The target is the CdvA-like coiled-coil domain-containing protein from a Candidatus Bathyarchaeota archaeon.

Target sequence: MSSWKQTFETVSQELEMANRKKQALEDLLAKNRMSRPTYEHLLRGLEEEINRLKTHQKSLAKNMTERVKELQRQISLIEMFLTSLELHRIGQEVDEETYTHQRDILTNGLEASKIELKQIENALDKISK

Starting minibinder sequence: MRRSTARLQLFALQGVKLTLITTAIDESDLSEEEKQQIRDAVLTRFEREAKSVMEMPDDELVEKLSKEYPEFIEEGFGNAEYFRELIREFIENQ

Predicted starting complex, target first:
Amino acid sequence: MSSWKQTFETVSQELEMANRKKQALEDLLAKNRMSRPTYEHLLRGLEEEINRLKTHQKSLAKNMTERVKELQRQISLIEMFLTSLELHRIGQEVDEETYTHQRDILTNGLEASKIELKQIENALDKISK
Amino acid sequence: MRRSTARLQLFALQGVKLTLITTAIDESDLSEEEKQQIRDAVLTRFEREAKSVMEMPDDELVEKLSKEYPEFIEEGFGNAEYFRELIREFIENQ
């Protein structure tokens, strides 16, 4: 499993929970079920946690962006190499067993790379919203 | 097409090697920082080698193929002598 994905899910879940707690504090204050001093104390703690999570999320997004660049380079190379294999086959310069073996490796690698790239792009889009 | 048979084959084998290496890195127990450093080095090397292969004369390509992919000569096509002869004939007919 890609390491960015587990961390992204954990940070996102923790940030959502912290925001829900913040909303609950505001509701309790509005209904006079909490004193303002208590509200301000608890809110300060939550805002510190939210800031820490947002800082972690920013660092994660930087790492994810670097991984996108790596995947784009890898995909560009594999596509060029796969095209070369296809031309080699069209010229009947490679037997069918060798071609099939090499093509399977290259296409599987290319597909896996494109899937991860799409997943990171979707996750980065969610962070920017 | 005949002028680039060794070139096309070198590119295909570079692609297989890159794919296997990047998969091994992805599945390794290395830290993400170590993976990032190794991936950058691997990608940089393959980008440089691809440019070199694109610009290399055909006779040097045949020698490079034989030295860097000896298993390809002996196992990939089933008959190493057949493969050497096929490449030689293709290069000579350029």

All structures and binding changes described here are computed predictions, not experimental observations.

Q: What does F11L, in the binder's first helix, do to the starting design?

A: The edit is predicted to be helpful, and this variant becomes the parent sequence, the best so far, on which later trials build. Phenylalanine lies against target M80, F81 and S84, while leucine keeps F81 and S84 and lets go of M80. A smaller, still hydrophobic side chain may fit more comfortably beside the ring of F81.

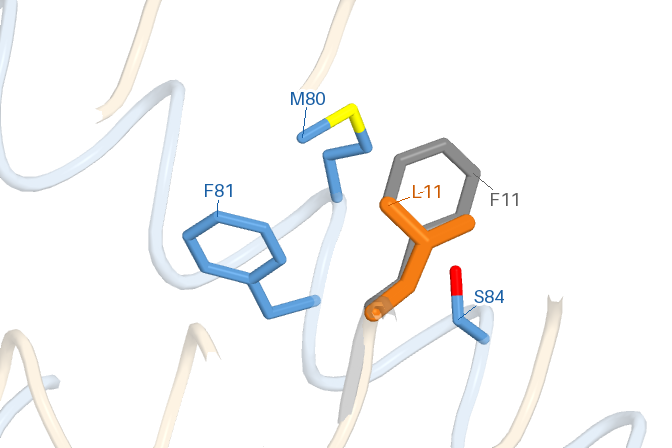
F11L is shown with target M80, F81 and S84, with the old side chain gray, the new one orange and target residues blue. Throughout, dashed lines are the polar contacts of just the one model drawn; only those that persist from model to model count as bonds in the text.

Q: How does A12P, one residue along, compare with the parent sequence?

A: It is predicted to be harmful and is dropped. Alanine touches target L85, and proline touches S84 as well. However, proline lacks the backbone NH needed for helical hydrogen bonding, so strain in the helix probably outweighs the added contact.

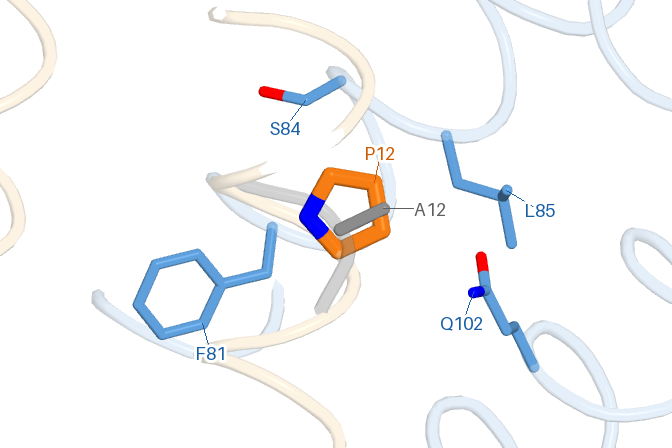
A12P is shown with target F81, S84, L85 and Q102.

Q: What about R3K, at the start of the first helix?

A: The prediction is neutral, so R3 stays. Both side chains are positively charged, and neither makes lasting contact with the target.

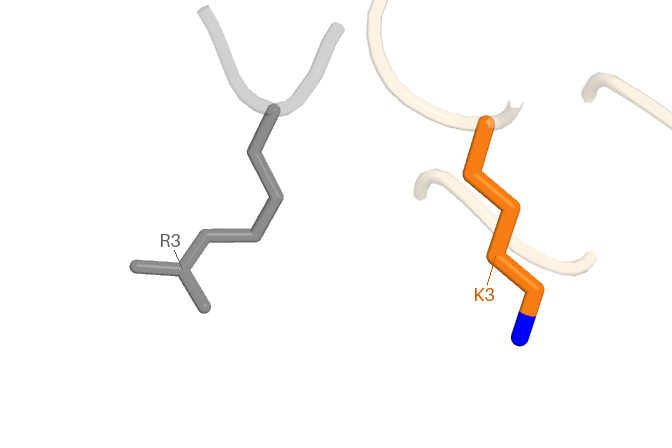
R3K is shown with the old binder overlaid on the new pose and no target residue close enough to draw.

Q: What happens with A12P/I73G, which changes the first and fourth helices?

A: The pair is predicted to be very harmful and is discarded. Proline again touches target S84 and L85, while binder L20 loses its hold on target I105. Binder position 73 has no stable target contact as either residue. Glycine may loosen the binder's own fold and compound the proline's effect, though it is not tried alone.

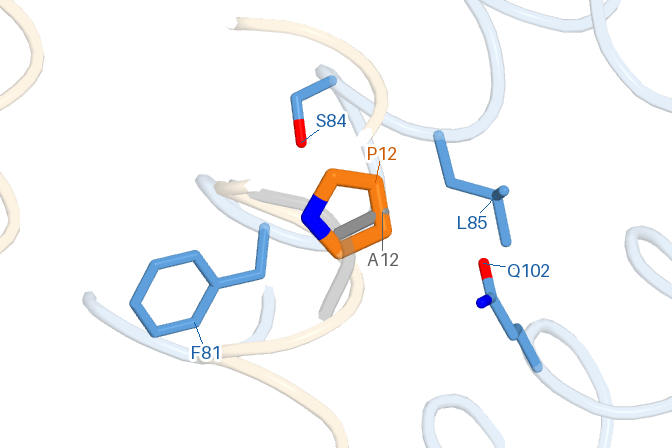
A12P is shown among target F81, S84, L85 and Q102.

Q: How does D40N fare in the second helix?

A: It is predicted to be harmless, with no gain, and is not kept. Aspartate forms a salt bridge with target R73, and asparagine replaces it with a hydrogen bond. An uncharged polar partner seems sufficient at this position.

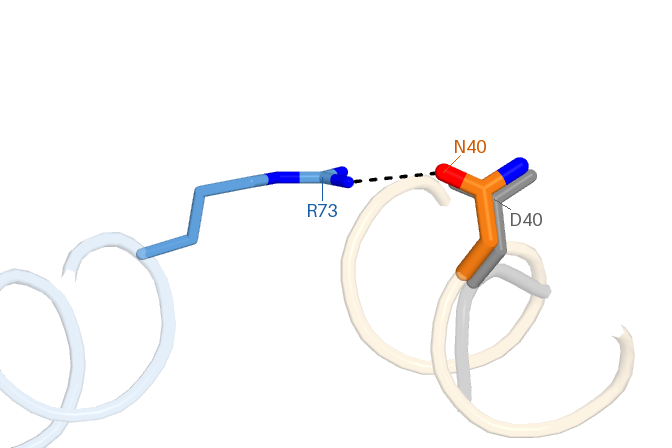
D40N is shown beside target R73.

Q: What is the effect of Q9A in the first helix?

A: No real change is predicted, and the parent sequence stands. Alanine touches target H88 just as glutamine does, so this contact apparently needs little side chain. Binder F77 also picks up a contact with target H101, without evident benefit.

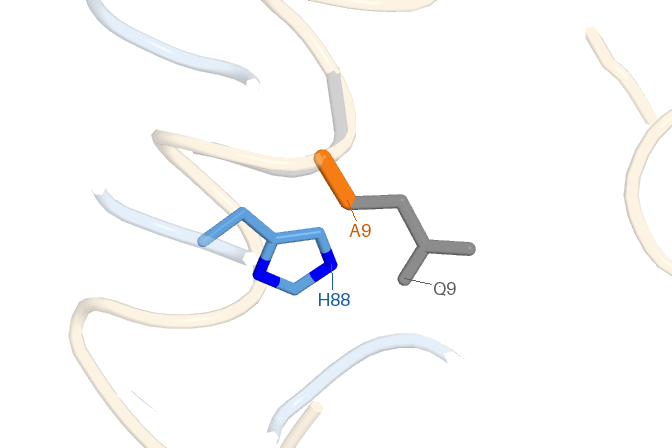
Q9A is shown beside target H88.

Q: And Q14T, further along that helix?

A: This edit is predicted to be neutral and is left out. Both glutamine and the shorter threonine rest against target F81, suggesting some freedom in side-chain length here.

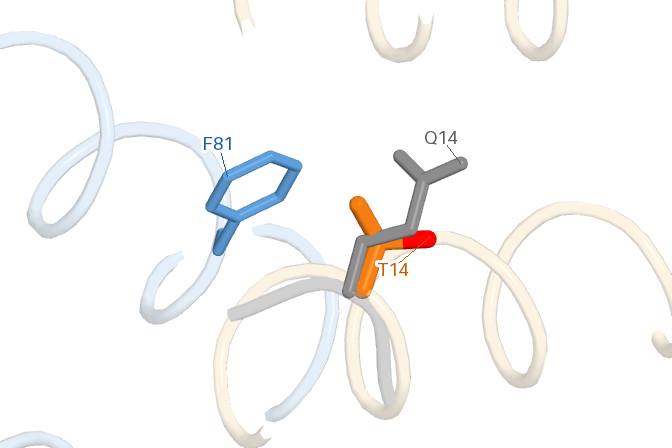
Q14T is shown beside target F81.

Q: What does Q14Y/E47Y do, with a tyrosine in each of the first two helices?

A: The combination is predicted to be harmful and is set aside. Binder Y14 still meets target F81, and Y47 still meets target L77, but the salt bridge from E47 to target R73 is gone. That loss is a plausible cause, as is crowding by the large rings. The trial cannot separate the two edits.

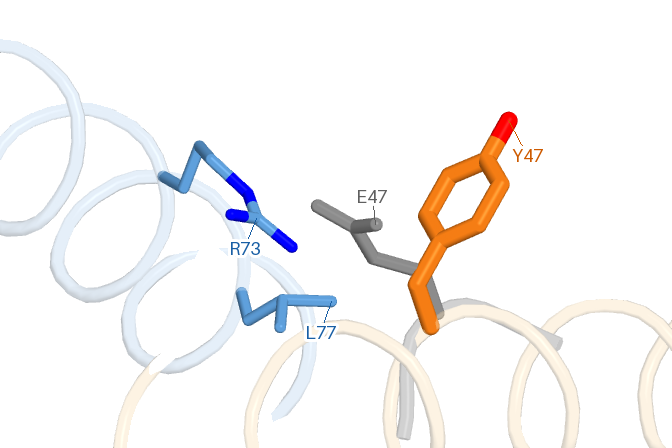
E47Y is shown with target R73 and L77.

Q: How does R2E fare in the binder's N-terminal loop?

A: The charge reversal is predicted to be harmless but no improvement, so R2 remains. Arginine only grazes target E93, and glutamate has no persistent target contact. So marginal an interaction seems to contribute little.

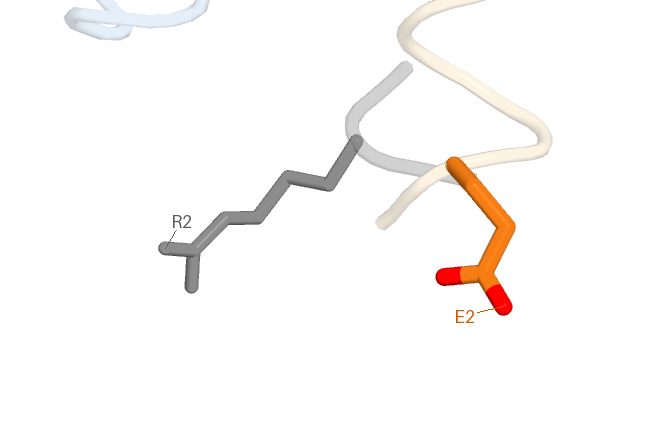
R2E is shown with the old binder overlaid on the new pose and no target residue near enough to draw.

Q: What comes of T5A/Q36R, in the first and second helices?

A: Together they are predicted to be helpful, and both enter the parent sequence. Alanine keeps threonine's contact with target E93. Glutamine at binder position 36 brushes target E66 and E70, whereas arginine brushes N63 and E70. Binder Q9 also gains a hydrogen bond to target H88.

Alanine favors helices and may help the first helix settle, while arginine may suit the acidic surroundings of target E70. Neither edit is tested alone, so the credit belongs to the pair.

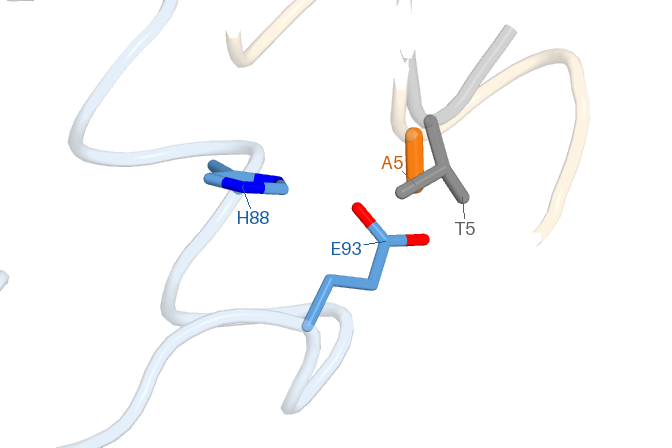
T5A is shown with target H88 and E93.

Q: What does F46L, in the second helix, do to this new parent sequence?

A: It is predicted to be harmful, so F46 stays. Both side chains only skim target L77, and the contacts do not explain the result. The larger ring may support the binder's own packing.

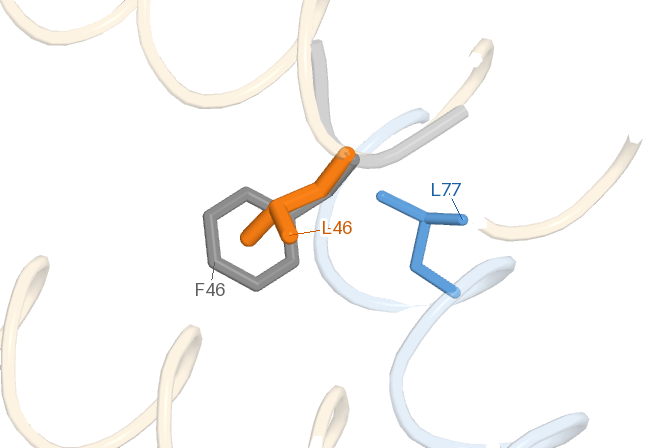
F46L is shown beside target L77.

Q: How does A12P/E75K, in the first and fourth helices, turn out?

A: The prediction is very harmful, and neither edit is kept. Proline retains the contact with target L85, but binder A5 loses target E93 and binder Q9 loses its hydrogen bond to target H88. Binder position 75 stays clear of the target before and after. The losses lie just ahead of the proline in the chain, consistent with a distorted first helix.

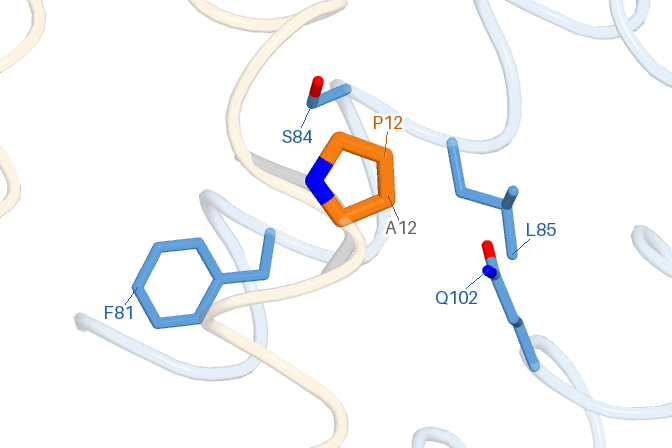
A12P is shown near target F81, S84, L85 and Q102.

Q: What about E74A/E75K, both in the binder's fourth helix?

A: The pair is predicted to be neutral and is not adopted. Neither position engages the target, with old or new side chains. That E75K is tolerated here points toward proline as the main problem in the previous trial.

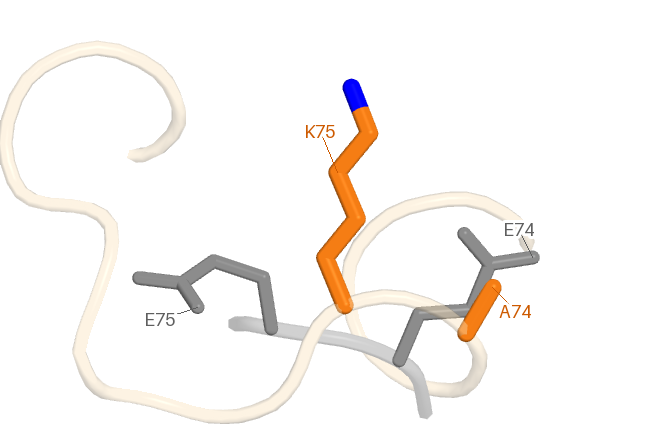
E74A/E75K is shown with no target residue close enough to draw.

Q: What is the effect of L18K in the first helix?

A: This edit is predicted to be very harmful and is rejected. Leucine nestles against target L77 and F81. With lysine, the binder cannot be placed reliably, so its new contacts are unknown. The likely cause is the cost of burying a charge against this hydrophobic patch.

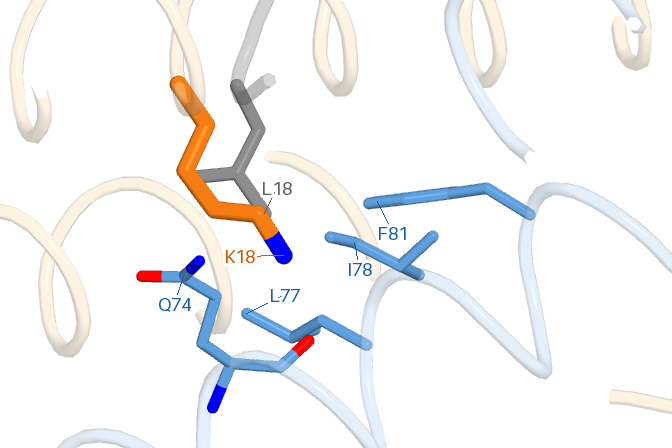
L18K is shown overlaid on the earlier design's pose, with target Q74, L77, I78 and F81.

Q: How does A50S fare in the second helix?

A: It is predicted to be harmless, without benefit, and A50 is retained. Serine sits against target F81 as alanine does. Its small hydroxyl group seems easy to accommodate.

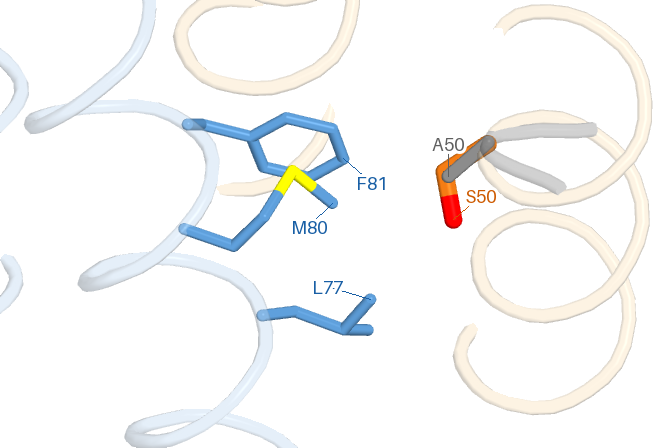
A50S is shown with target L77, M80 and F81.

Q: What does L11V do in the first helix?

A: Valine is predicted to be very harmful, so leucine stays. Both touch target F81 and S84, so contact partners alone do not explain the drop. Valine is shorter and branches next to the backbone, which may give looser packing and a less stable helix. Since leucine also outperforms phenylalanine, the position appears to need a particular size and shape.

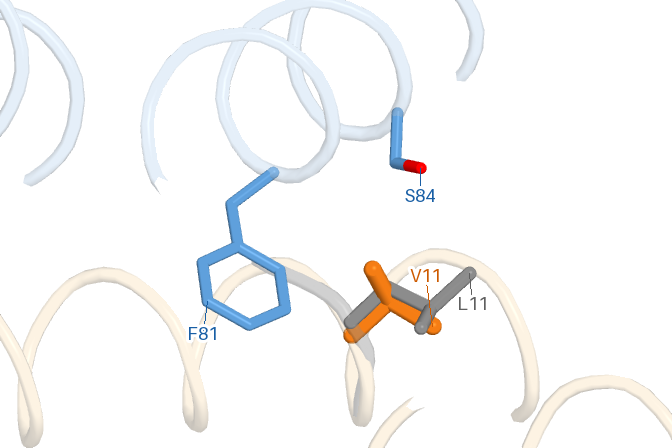
L11V is shown with target F81 and S84.

Q: What happens with D40N/E75K, in the second and fourth helices?

A: The outcome is predicted to be neutral, leaving the parent sequence unchanged. Binder N40 again trades the salt bridge with target R73 for a hydrogen bond, and binder position 75 remains out of contact. Binder V16 newly reaches target L106, to no clear advantage.

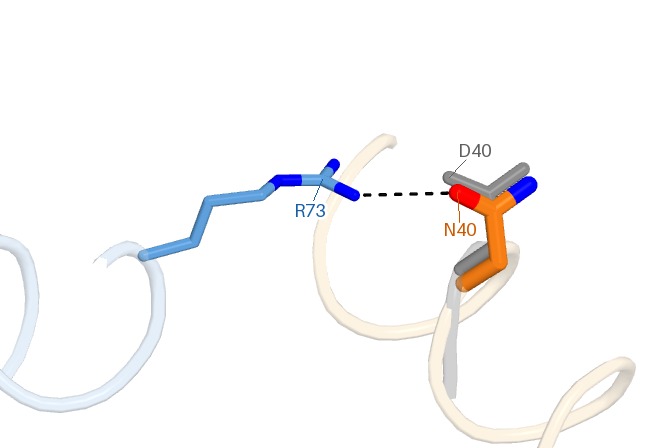
D40N is shown with target R73.

The best design overall carries T5A/F11L/Q36R. It is predicted to bind better than the starting design, and its interface is modelled with confidence.

Final sequence: MRRSAARLQLLALQGVKLTLITTAIDESDLSEEEKRQIRDAVLTRFEREAKSVMEMPDDELVEKLSKEYPEFIEEGFGNAEYFRELIREFIENQ

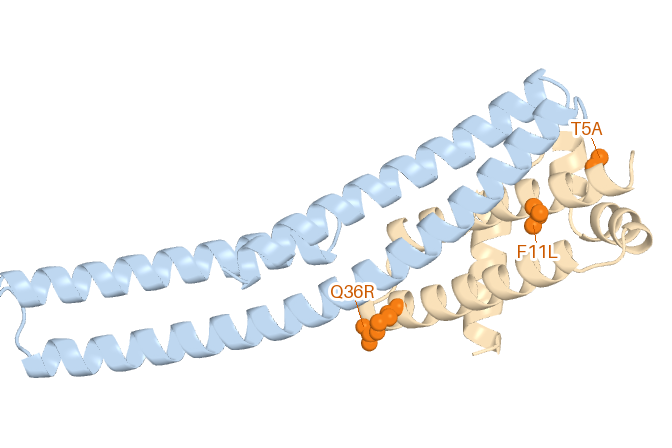
The whole final complex is shown with the target pale blue, the binder pale orange and side chains that differ from the start as orange spheres.

The predictions favor a binder that covers the hydrophobic stretch of target L77, F81 and L85 with well-fitted nonpolar side chains. That means leucine at binder positions 11 and 18, alanine at 12, and a small residue such as alanine or serine at 50. Binder V16, T19 and L20 extend the modelled interface to target I105, and L8 meets target S84, L87 and H88, though none of these is varied.

Around target E70 and R73, the favored design offers complementary polar groups. Binder R39 pairs with E70, E47 pairs with R73, and position 40 accepts aspartate or asparagine. The predictions also favor A5 and R36 as a pair, and phenylalanine over leucine at binder position 46.

They disfavor proline at binder position 12, lysine at 18, valine at 11, and tyrosines at 14 and 47 together. The edits tried at binder positions 2, 3, 74 and 75, which make little or no target contact, offer no predicted gain on their own.